The target was a structural protein from an Alphatristromavirus.

Target sequence: MIRVPIVSTDWFLCGIAVYNEKGKYVKPKIETINGYIDLHEYHLKEGNYWVVYVKCVYDLFDKRIEKLVGVRYMRVWRDGSTEIIRLWIVSDVNSMPSELPDFVKQAVLELW

Starting binder sequence: MSEFMKLLAKILGMSPDQFEELVRTQSPREVRFAIAEAVDEVFFREFGKDPSLDPELEQIKAEILAEFDKEMQ

Here is the predicted structure of the unmutated complex.
Amino acid sequence: MIRVPIVSTDWFLCGIAVYNEKGKYVKPKIETINGYIDLHEYHLKEGNYWVVYVKCVYDLFDKRIEKLVGVRYMRVWRDGSTEIIRLWIVSDVNSMPSELPDFVKQAVLELW
Amino acid sequence: MSEFMKLLAKILGMSPDQFEELVRTQSPREVRFAIAEAVDEVFFREFGKDPSLDPELEQIKAEILAEFDKEMQ
Repeated sequence: MIRVPIVSTDWFLCGIAVYNEKGKYVKPKIETINGYIDLHEYHLKEGNYWVVYVKCVYDLFDKRIEKLVGVRYMRVWRDGSTEIIRLWIVSDVNSMPSELPDFVKQAVLELW
Repeated sequence: MSEFMKLLAKILGMSPDQFEELVRTQSPREVRFAIAEAVDEVFFREFGKDPSLDPELEQIKAEILAEFDKEMQ
């Protein structure tokens, strides 16, 4: 779900990539909801996925964008419900968790 | 693990063991961010609107995060 604030201290989604458990990129489908533009909407079949997403906040005091990257290894169930199996937060791309697959680490770098 | 922390795990959609691992391996700031995101997702799912635009929901979120901060002291 994506919201693009014009001026905000709220974190907003500024990048996302989804991979299946074989490391293959999953193409998003875009859908507009209630006046927001969802850049990425995933209609996923049951299975496990790697979700890499970047959240941004504009720091008006320092006049810069701060970024954090979330990495979710998650299960999608047949009924469309989801479960997070593991979550990592990357606040420093030079210190990524070693257990992340190489394709996930590459995705973090490309989205940073 | 406290009952509050078990509730946070549920909000995050993870087992208590998975949440304990998150807390053990990530900084409190990183875990706090994950909790804030999960609360926003729950509020959006349950109320169908951007929760940042509802002062009452923002207050509830702030109280959850304040309680987490207390647990990490």

All structures here, and every verdict on whether a mutation helped, hurt or left binding unchanged, came from computation rather than measurement.

## Variant 1: G13F/L53F

G13F/L53F, which put phenylalanine at two binder loop positions, scored below the starting design, the initial baseline. Neither sequence had a reliably placed complex, so contacts could not explain the drop.

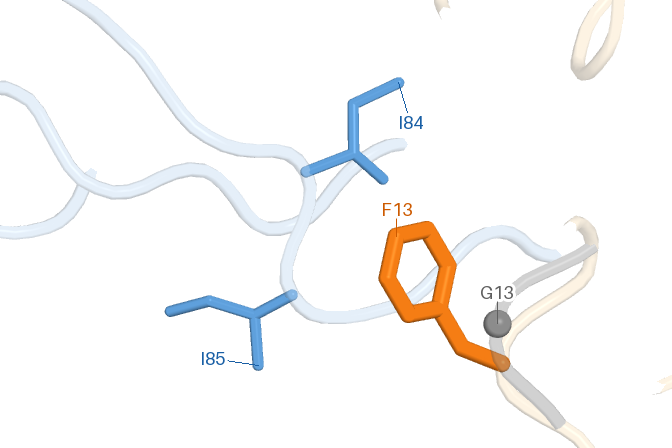
G13F near target Ile84 and Ile85, with the old binder overlaid on the new pose (old side chain gray, new one orange, target residues blue). Each close-up shows one of several predicted models, with close polar atoms joined by dashes; a bond that most other predictions lack is treated as absent in the text.

## Variant 2: E41R

E41R was predicted to destabilize the complex. It reversed a charge in the binder's third helix, but the binding mode remained uncertain, leaving the cause unknown.

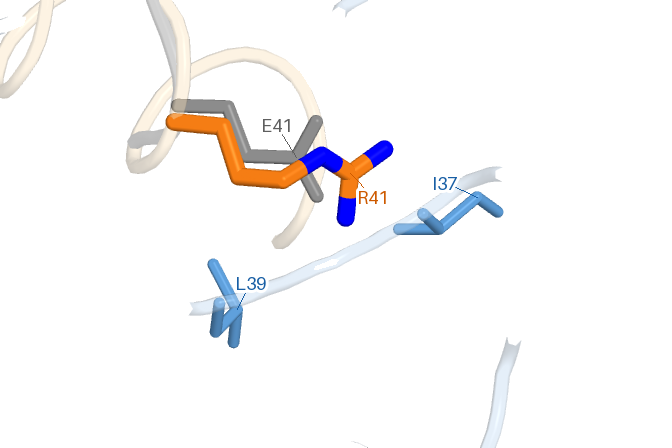
E41R near target Ile37 and Leu39, with the old binder overlaid on the new pose.

## Variant 3: F44M

With F44M, the design scored about level with the baseline. Trading an aromatic ring for a flexible hydrophobic chain in helix 3 did not settle the binder's placement, and Phe44 stayed.

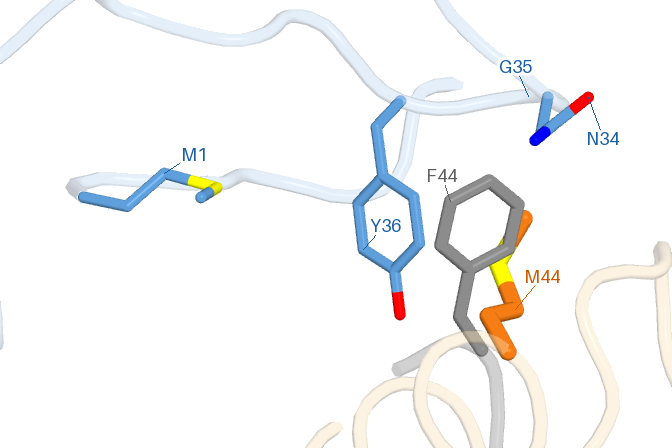
F44M with target Met1, Asn34, Gly35 and Tyr36.

## Variant 4: T25I

T25I scored below the baseline. Isoleucine removed a hydroxyl from helix 2 and added hydrophobic bulk, but there were no trustworthy contacts to interpret.

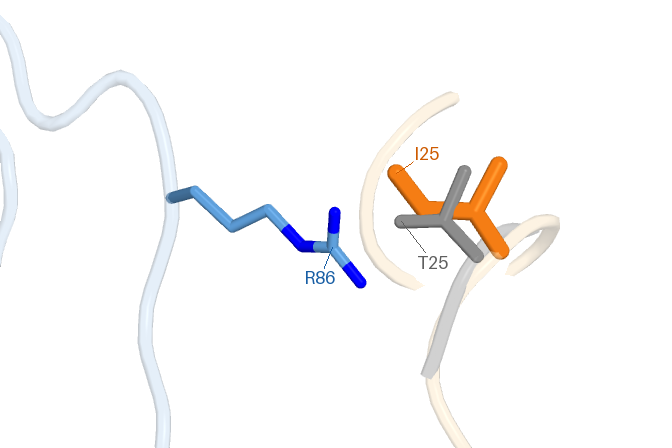
T25I near target Arg86, with the old binder overlaid on the new pose.

## Variant 5: F44Y

A less stable complex was predicted for F44Y. The mutation added only a hydroxyl to the ring, and the still unresolved pose offered no explanation.

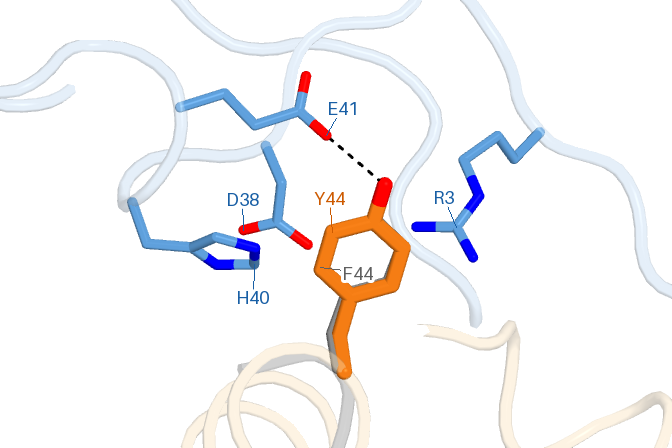
F44Y near target Arg3, Asp38, His40 and Glu41, with the old binder overlaid on the new pose.

## Variant 6: G13N/F44H

G13N/F44H was predicted to stabilize the complex and became the baseline. The binder now had a credible pose. Its loop residue Asn13 hydrogen-bonded to the backbone of target Thr82 and made a backbone-to-backbone hydrogen bond with Ile84, while His44 in helix 3 rested against target Tyr36.

A strand's free backbone groups suit a small amide such as asparagine, and histidine offers a tyrosine a flat, polar partner. Either mutation, or both, could have driven the gain.

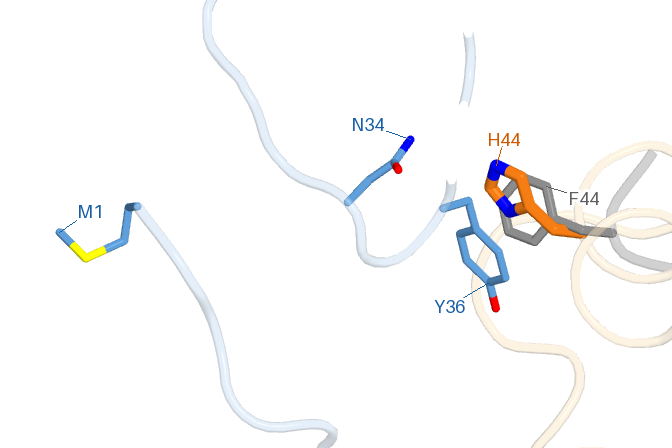
F44H with target Met1, Asn34 and Tyr36.

## Variant 7: E37K

E37K scored far below the baseline, and the pose became unreliable. In helix 3, Glu37 had formed salt bridges with target Lys55 and Arg72, besides hydrogen-bonding to and packing against Tyr53. Lysine probably replaced that attraction with repulsion from both positive neighbors.

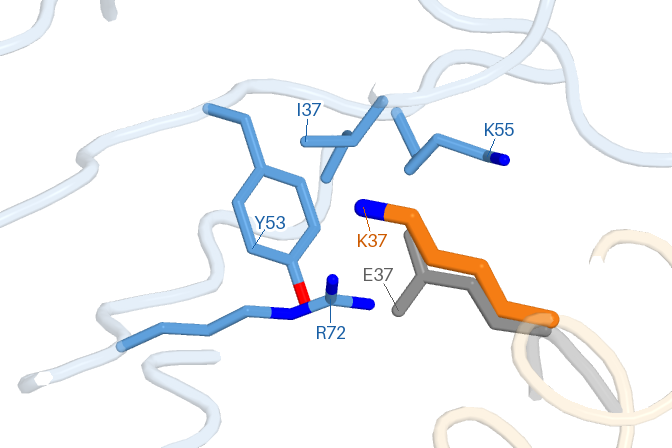
E37K with target Ile37, Tyr53, Lys55 and Arg72, the variant overlaid on the earlier pose.

## Variant 8: H44F/K49F

H44F/K49F was predicted to destabilize the complex. Binder His44 had lain against target Tyr36, which loop residue Lys49 only grazed, and with two phenylalanines the binder lost its defined placement. This hinted that position 44 had mattered in variant 6, although K49F could also have been responsible.

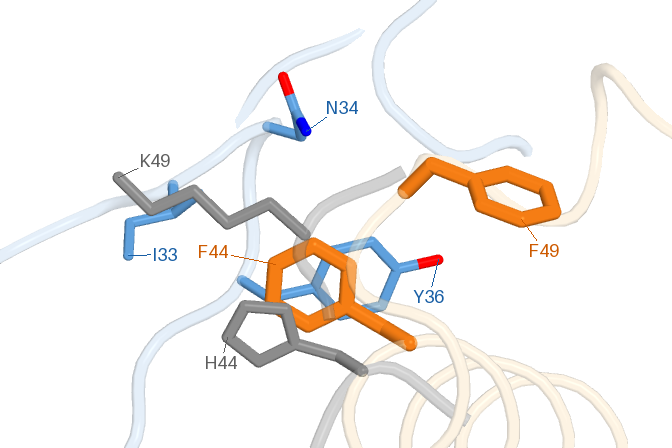
H44F/K49F with target Ile33, Asn34 and Tyr36.

## Variant 9: K49D

K49D left predicted stability essentially unchanged and was not kept. Aspartate gave up the lysine's glancing contact with target Tyr36 and found no lasting partner. Unlike position 37, this peripheral site tolerated a charge reversal.

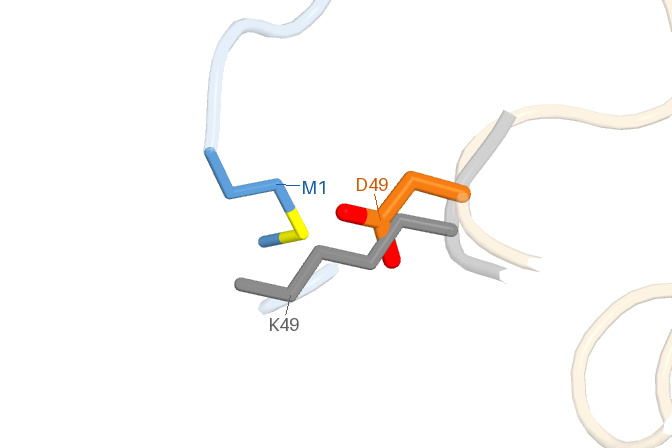
K49D with target Met1.

## Variant 10: E21F

E21F scored above the baseline and was carried forward. Glu21 in helix 2 had made no consistent target contact, whereas phenylalanine packed against target Arg86. Binder Asn13 also gained another hydrogen bond to Thr82. An aromatic face can cover arginine's aliphatic stem or interact with its flat cationic tip, which may explain why it outperformed an opposite charge that formed no steady salt bridge.

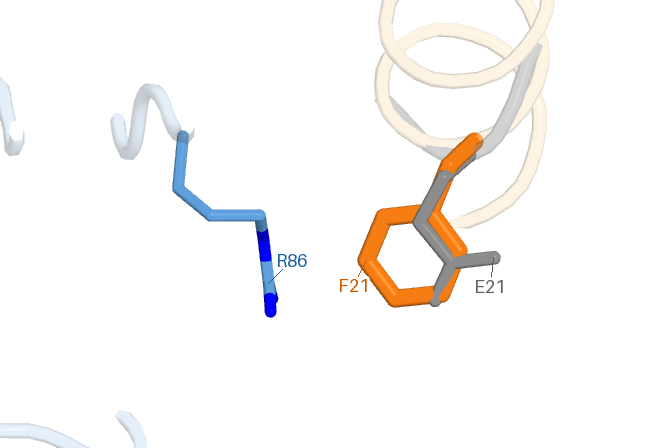
E21F with target Arg86.

## Variant 11: D40E

For D40E, the prediction was a strongly destabilized complex with no dependable pose. Asp40 in helix 3 had no persistent target partner, and glutamate merely lengthened it by one methylene. The contacts did not account for so large a loss.

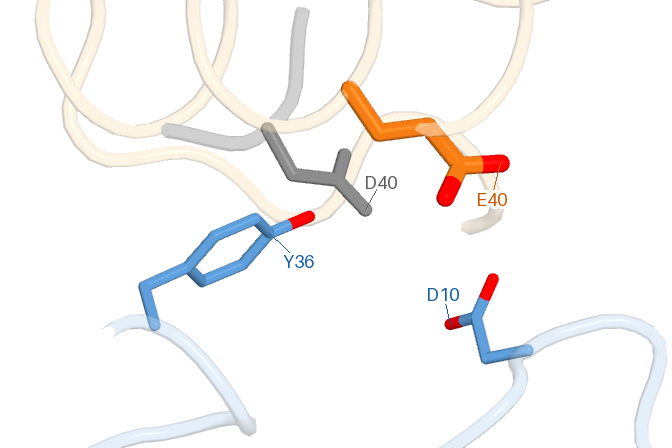
D40E with target Asp10 and Tyr36.

## Variant 12: L22F

L22F fell far below the baseline. Leu22 in helix 2 had packed against target Leu87, and with phenylalanine the binder could no longer be placed with confidence. The larger, rigid ring may have fitted poorly in this particular sequence background.

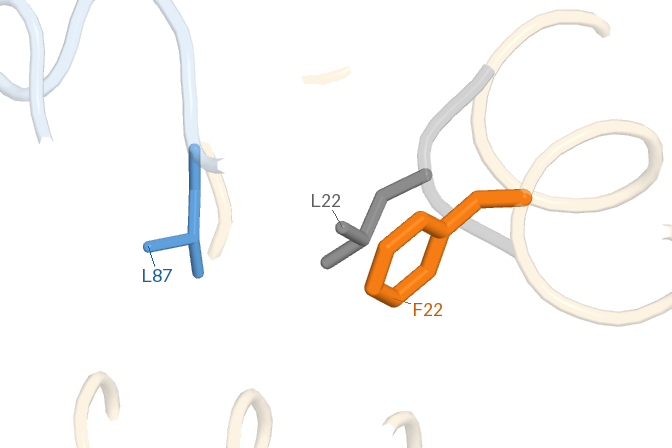
L22F with target Leu87.

## Variant 13: R29Y/E30A

R29Y/E30A was predicted to destabilize the complex severely. Early in helix 3, Arg29 had only brushed target Glu66, but Glu30 had packed against Ile89 and hydrogen-bonded to Ser91. The variant had no reliable pose. Truncating Glu30 was a plausible cause, though the new tyrosine could not be excluded.

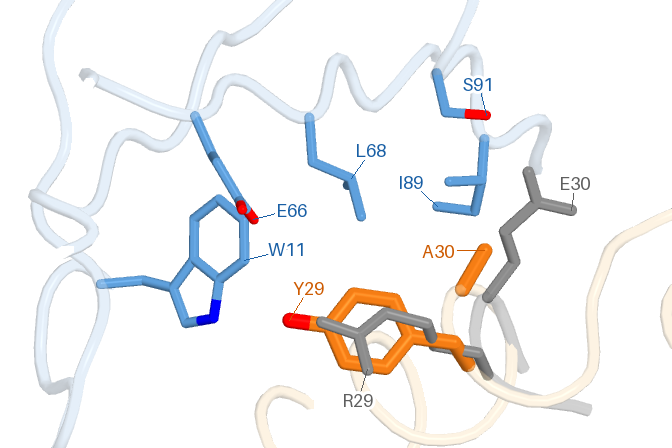
R29Y/E30A with target Trp11, Glu66, Leu68, Ile89 and Ser91.

## Variant 14: D17E

D17E scored on a par with the baseline and was not adopted. Neither acid at this helix 2 position held a target contact, so the extra length apparently mattered little.

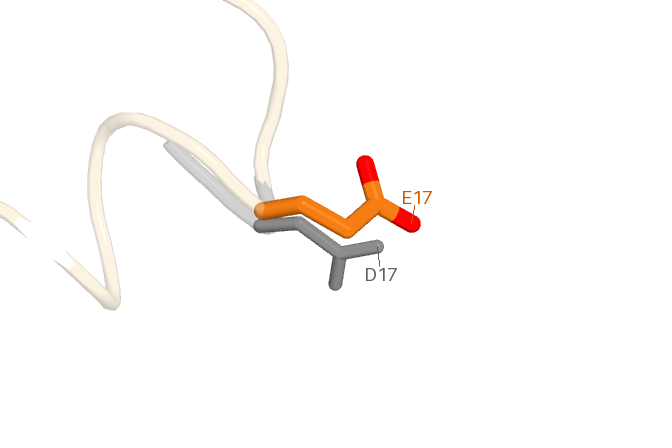
D17E, with no target residue close enough to draw.

## Variant 15: Q18S

Q18S was predicted to stabilize the complex greatly, and it became the baseline. Gln18 in helix 2 had packed against target Ile85, whereas serine hydrogen-bonded to that residue's backbone. Binder Met14 gained packing with target Arg86, Gln26 did so with Trp88, and Ala34 switched from Ile89 to Leu87. The shorter side chain probably let the binder seat more snugly along the strand while satisfying a backbone polar group.

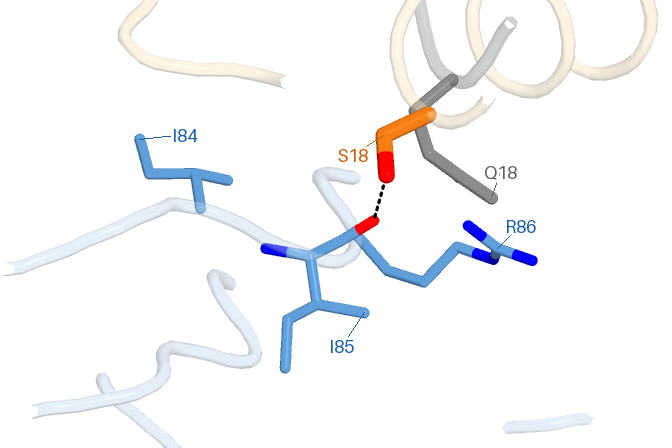
Q18S with target Ile84, Ile85 and Arg86.

## Variant 16: F33T

F33T scored below the baseline. From helix 3, Phe33 had reached target Trp11, Lys55, Leu68 and Ile89, but threonine touched only Leu68. Binder Glu37 gained packing with Lys55 and Glu41 a salt bridge to it, yet these apparently could not replace the ring's broad nonpolar coverage.

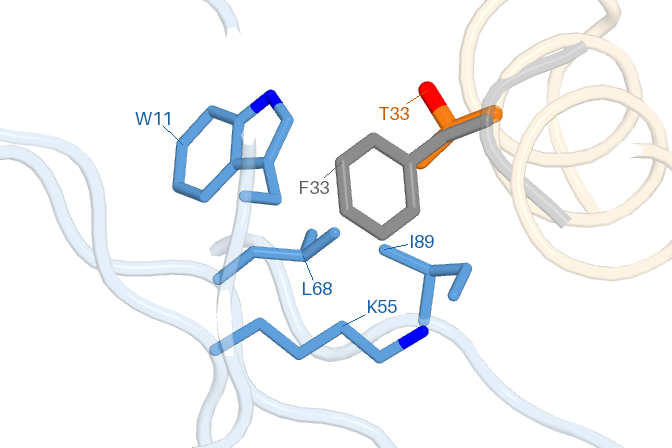
F33T with target Trp11, Lys55, Leu68 and Ile89.

## Variant 17: M14V

A large loss of stability was predicted for M14V. Loop residue Met14 had spanned target Ile84 and Arg86, while valine reached only Ile84. Binder Asn13 lost a hydrogen bond to Thr82, and Ala34 slipped from Leu87 back to Ile89. New packing by Glu30 on target Ser91 and Glu37 on Lys55 did not compensate. Methionine's length and flexibility seemed to help seat the whole binder.

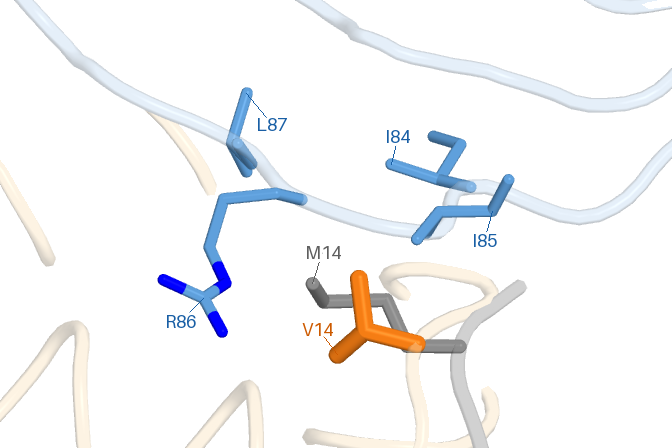
M14V with target Ile84, Ile85, Arg86 and Leu87.

## Variant 18: L22F/E30D

L22F/E30D scored roughly the same as the baseline, which was retained. Phe22 kept the contact with target Leu87, and Asp30 still touched Ile89 but lost the hydrogen bond to Ser91. The packing that Met14, Gln26 and Ala34 had gained in variant 15 also disappeared, and the contacts did not explain why this cost so little. L22F alone had fared badly, so Ser18, Asp30 or both may have helped accommodate the ring.

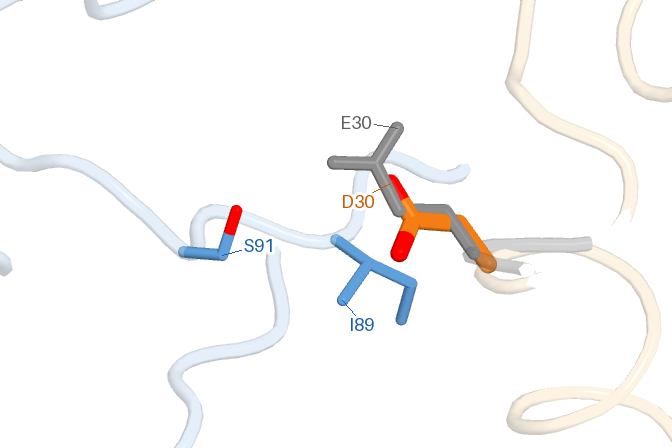
E30D with target Ile89 and Ser91.

## Variant 19: H44Q/D50R

H44Q/D50R was predicted neither to stabilize nor to destabilize the complex appreciably, and was not kept. Gln44 packed against target Tyr36 as histidine had, and binder Glu41 joined that contact. Loop residue Asp50 had sat near the like charge of target Asp10. Arginine removed that pairing but made only marginal contact, with no salt bridge. Small opposing effects of the two mutations remained possible.

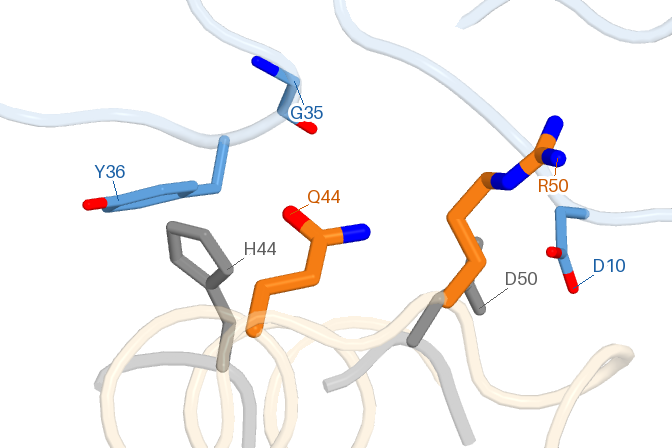
H44Q/D50R with target Asp10, Gly35 and Tyr36.

## What the target favored

The best design was G13N/Q18S/E21F/F44H, which scored far above the start and had a confidently predicted interface.

Final binder sequence: MSEFMKLLAKILNMSPDSFEFLVRTQSPREVRFAIAEAVDEVFHREFGKDPSLDPELEQIKAEILAEFDKEMQ

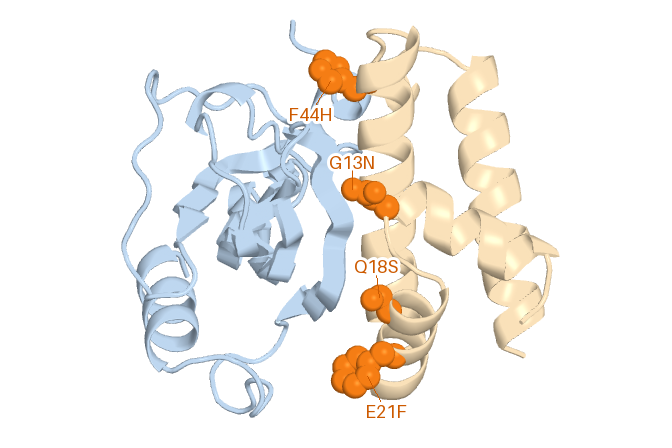
The final complex, with the target pale blue, the binder pale orange and the side chains changed from the start as orange spheres.

Along the target strand from Thr82 to Ile89, the predictions favored backbone hydrogen bonds combined with side-chain packing. Binder Asn13 and the small Ser18 supplied hydrogen bonds, the long Met14 spanned Ile84 and Arg86, and the aromatic Phe21 covered Arg86. Leu22 and Ala34 met Leu87, while Gln26 lay against Trp88 and bonded to the Ile89 backbone.

On helix 3, the predictions favored a large hydrophobic residue at 33 for the patch around target Trp11 and Leu68, and an acid at 37 for Tyr53, Lys55 and Arg72. Glu41 also paired with Arg72, and Glu30 reached Ile89 and Ser91. At position 44, the polar histidine and glutamine both packed against target Tyr36, though neither was tested alone.

The changes to avoid, by these predictions, were a positive charge at 37, short branched replacements for Met14 or Phe33, and glutamate at 40, whose penalty went unexplained. Phenylalanine at 22 was risky and depended on context, while positions 17 and 49 tolerated the acidic replacements tried.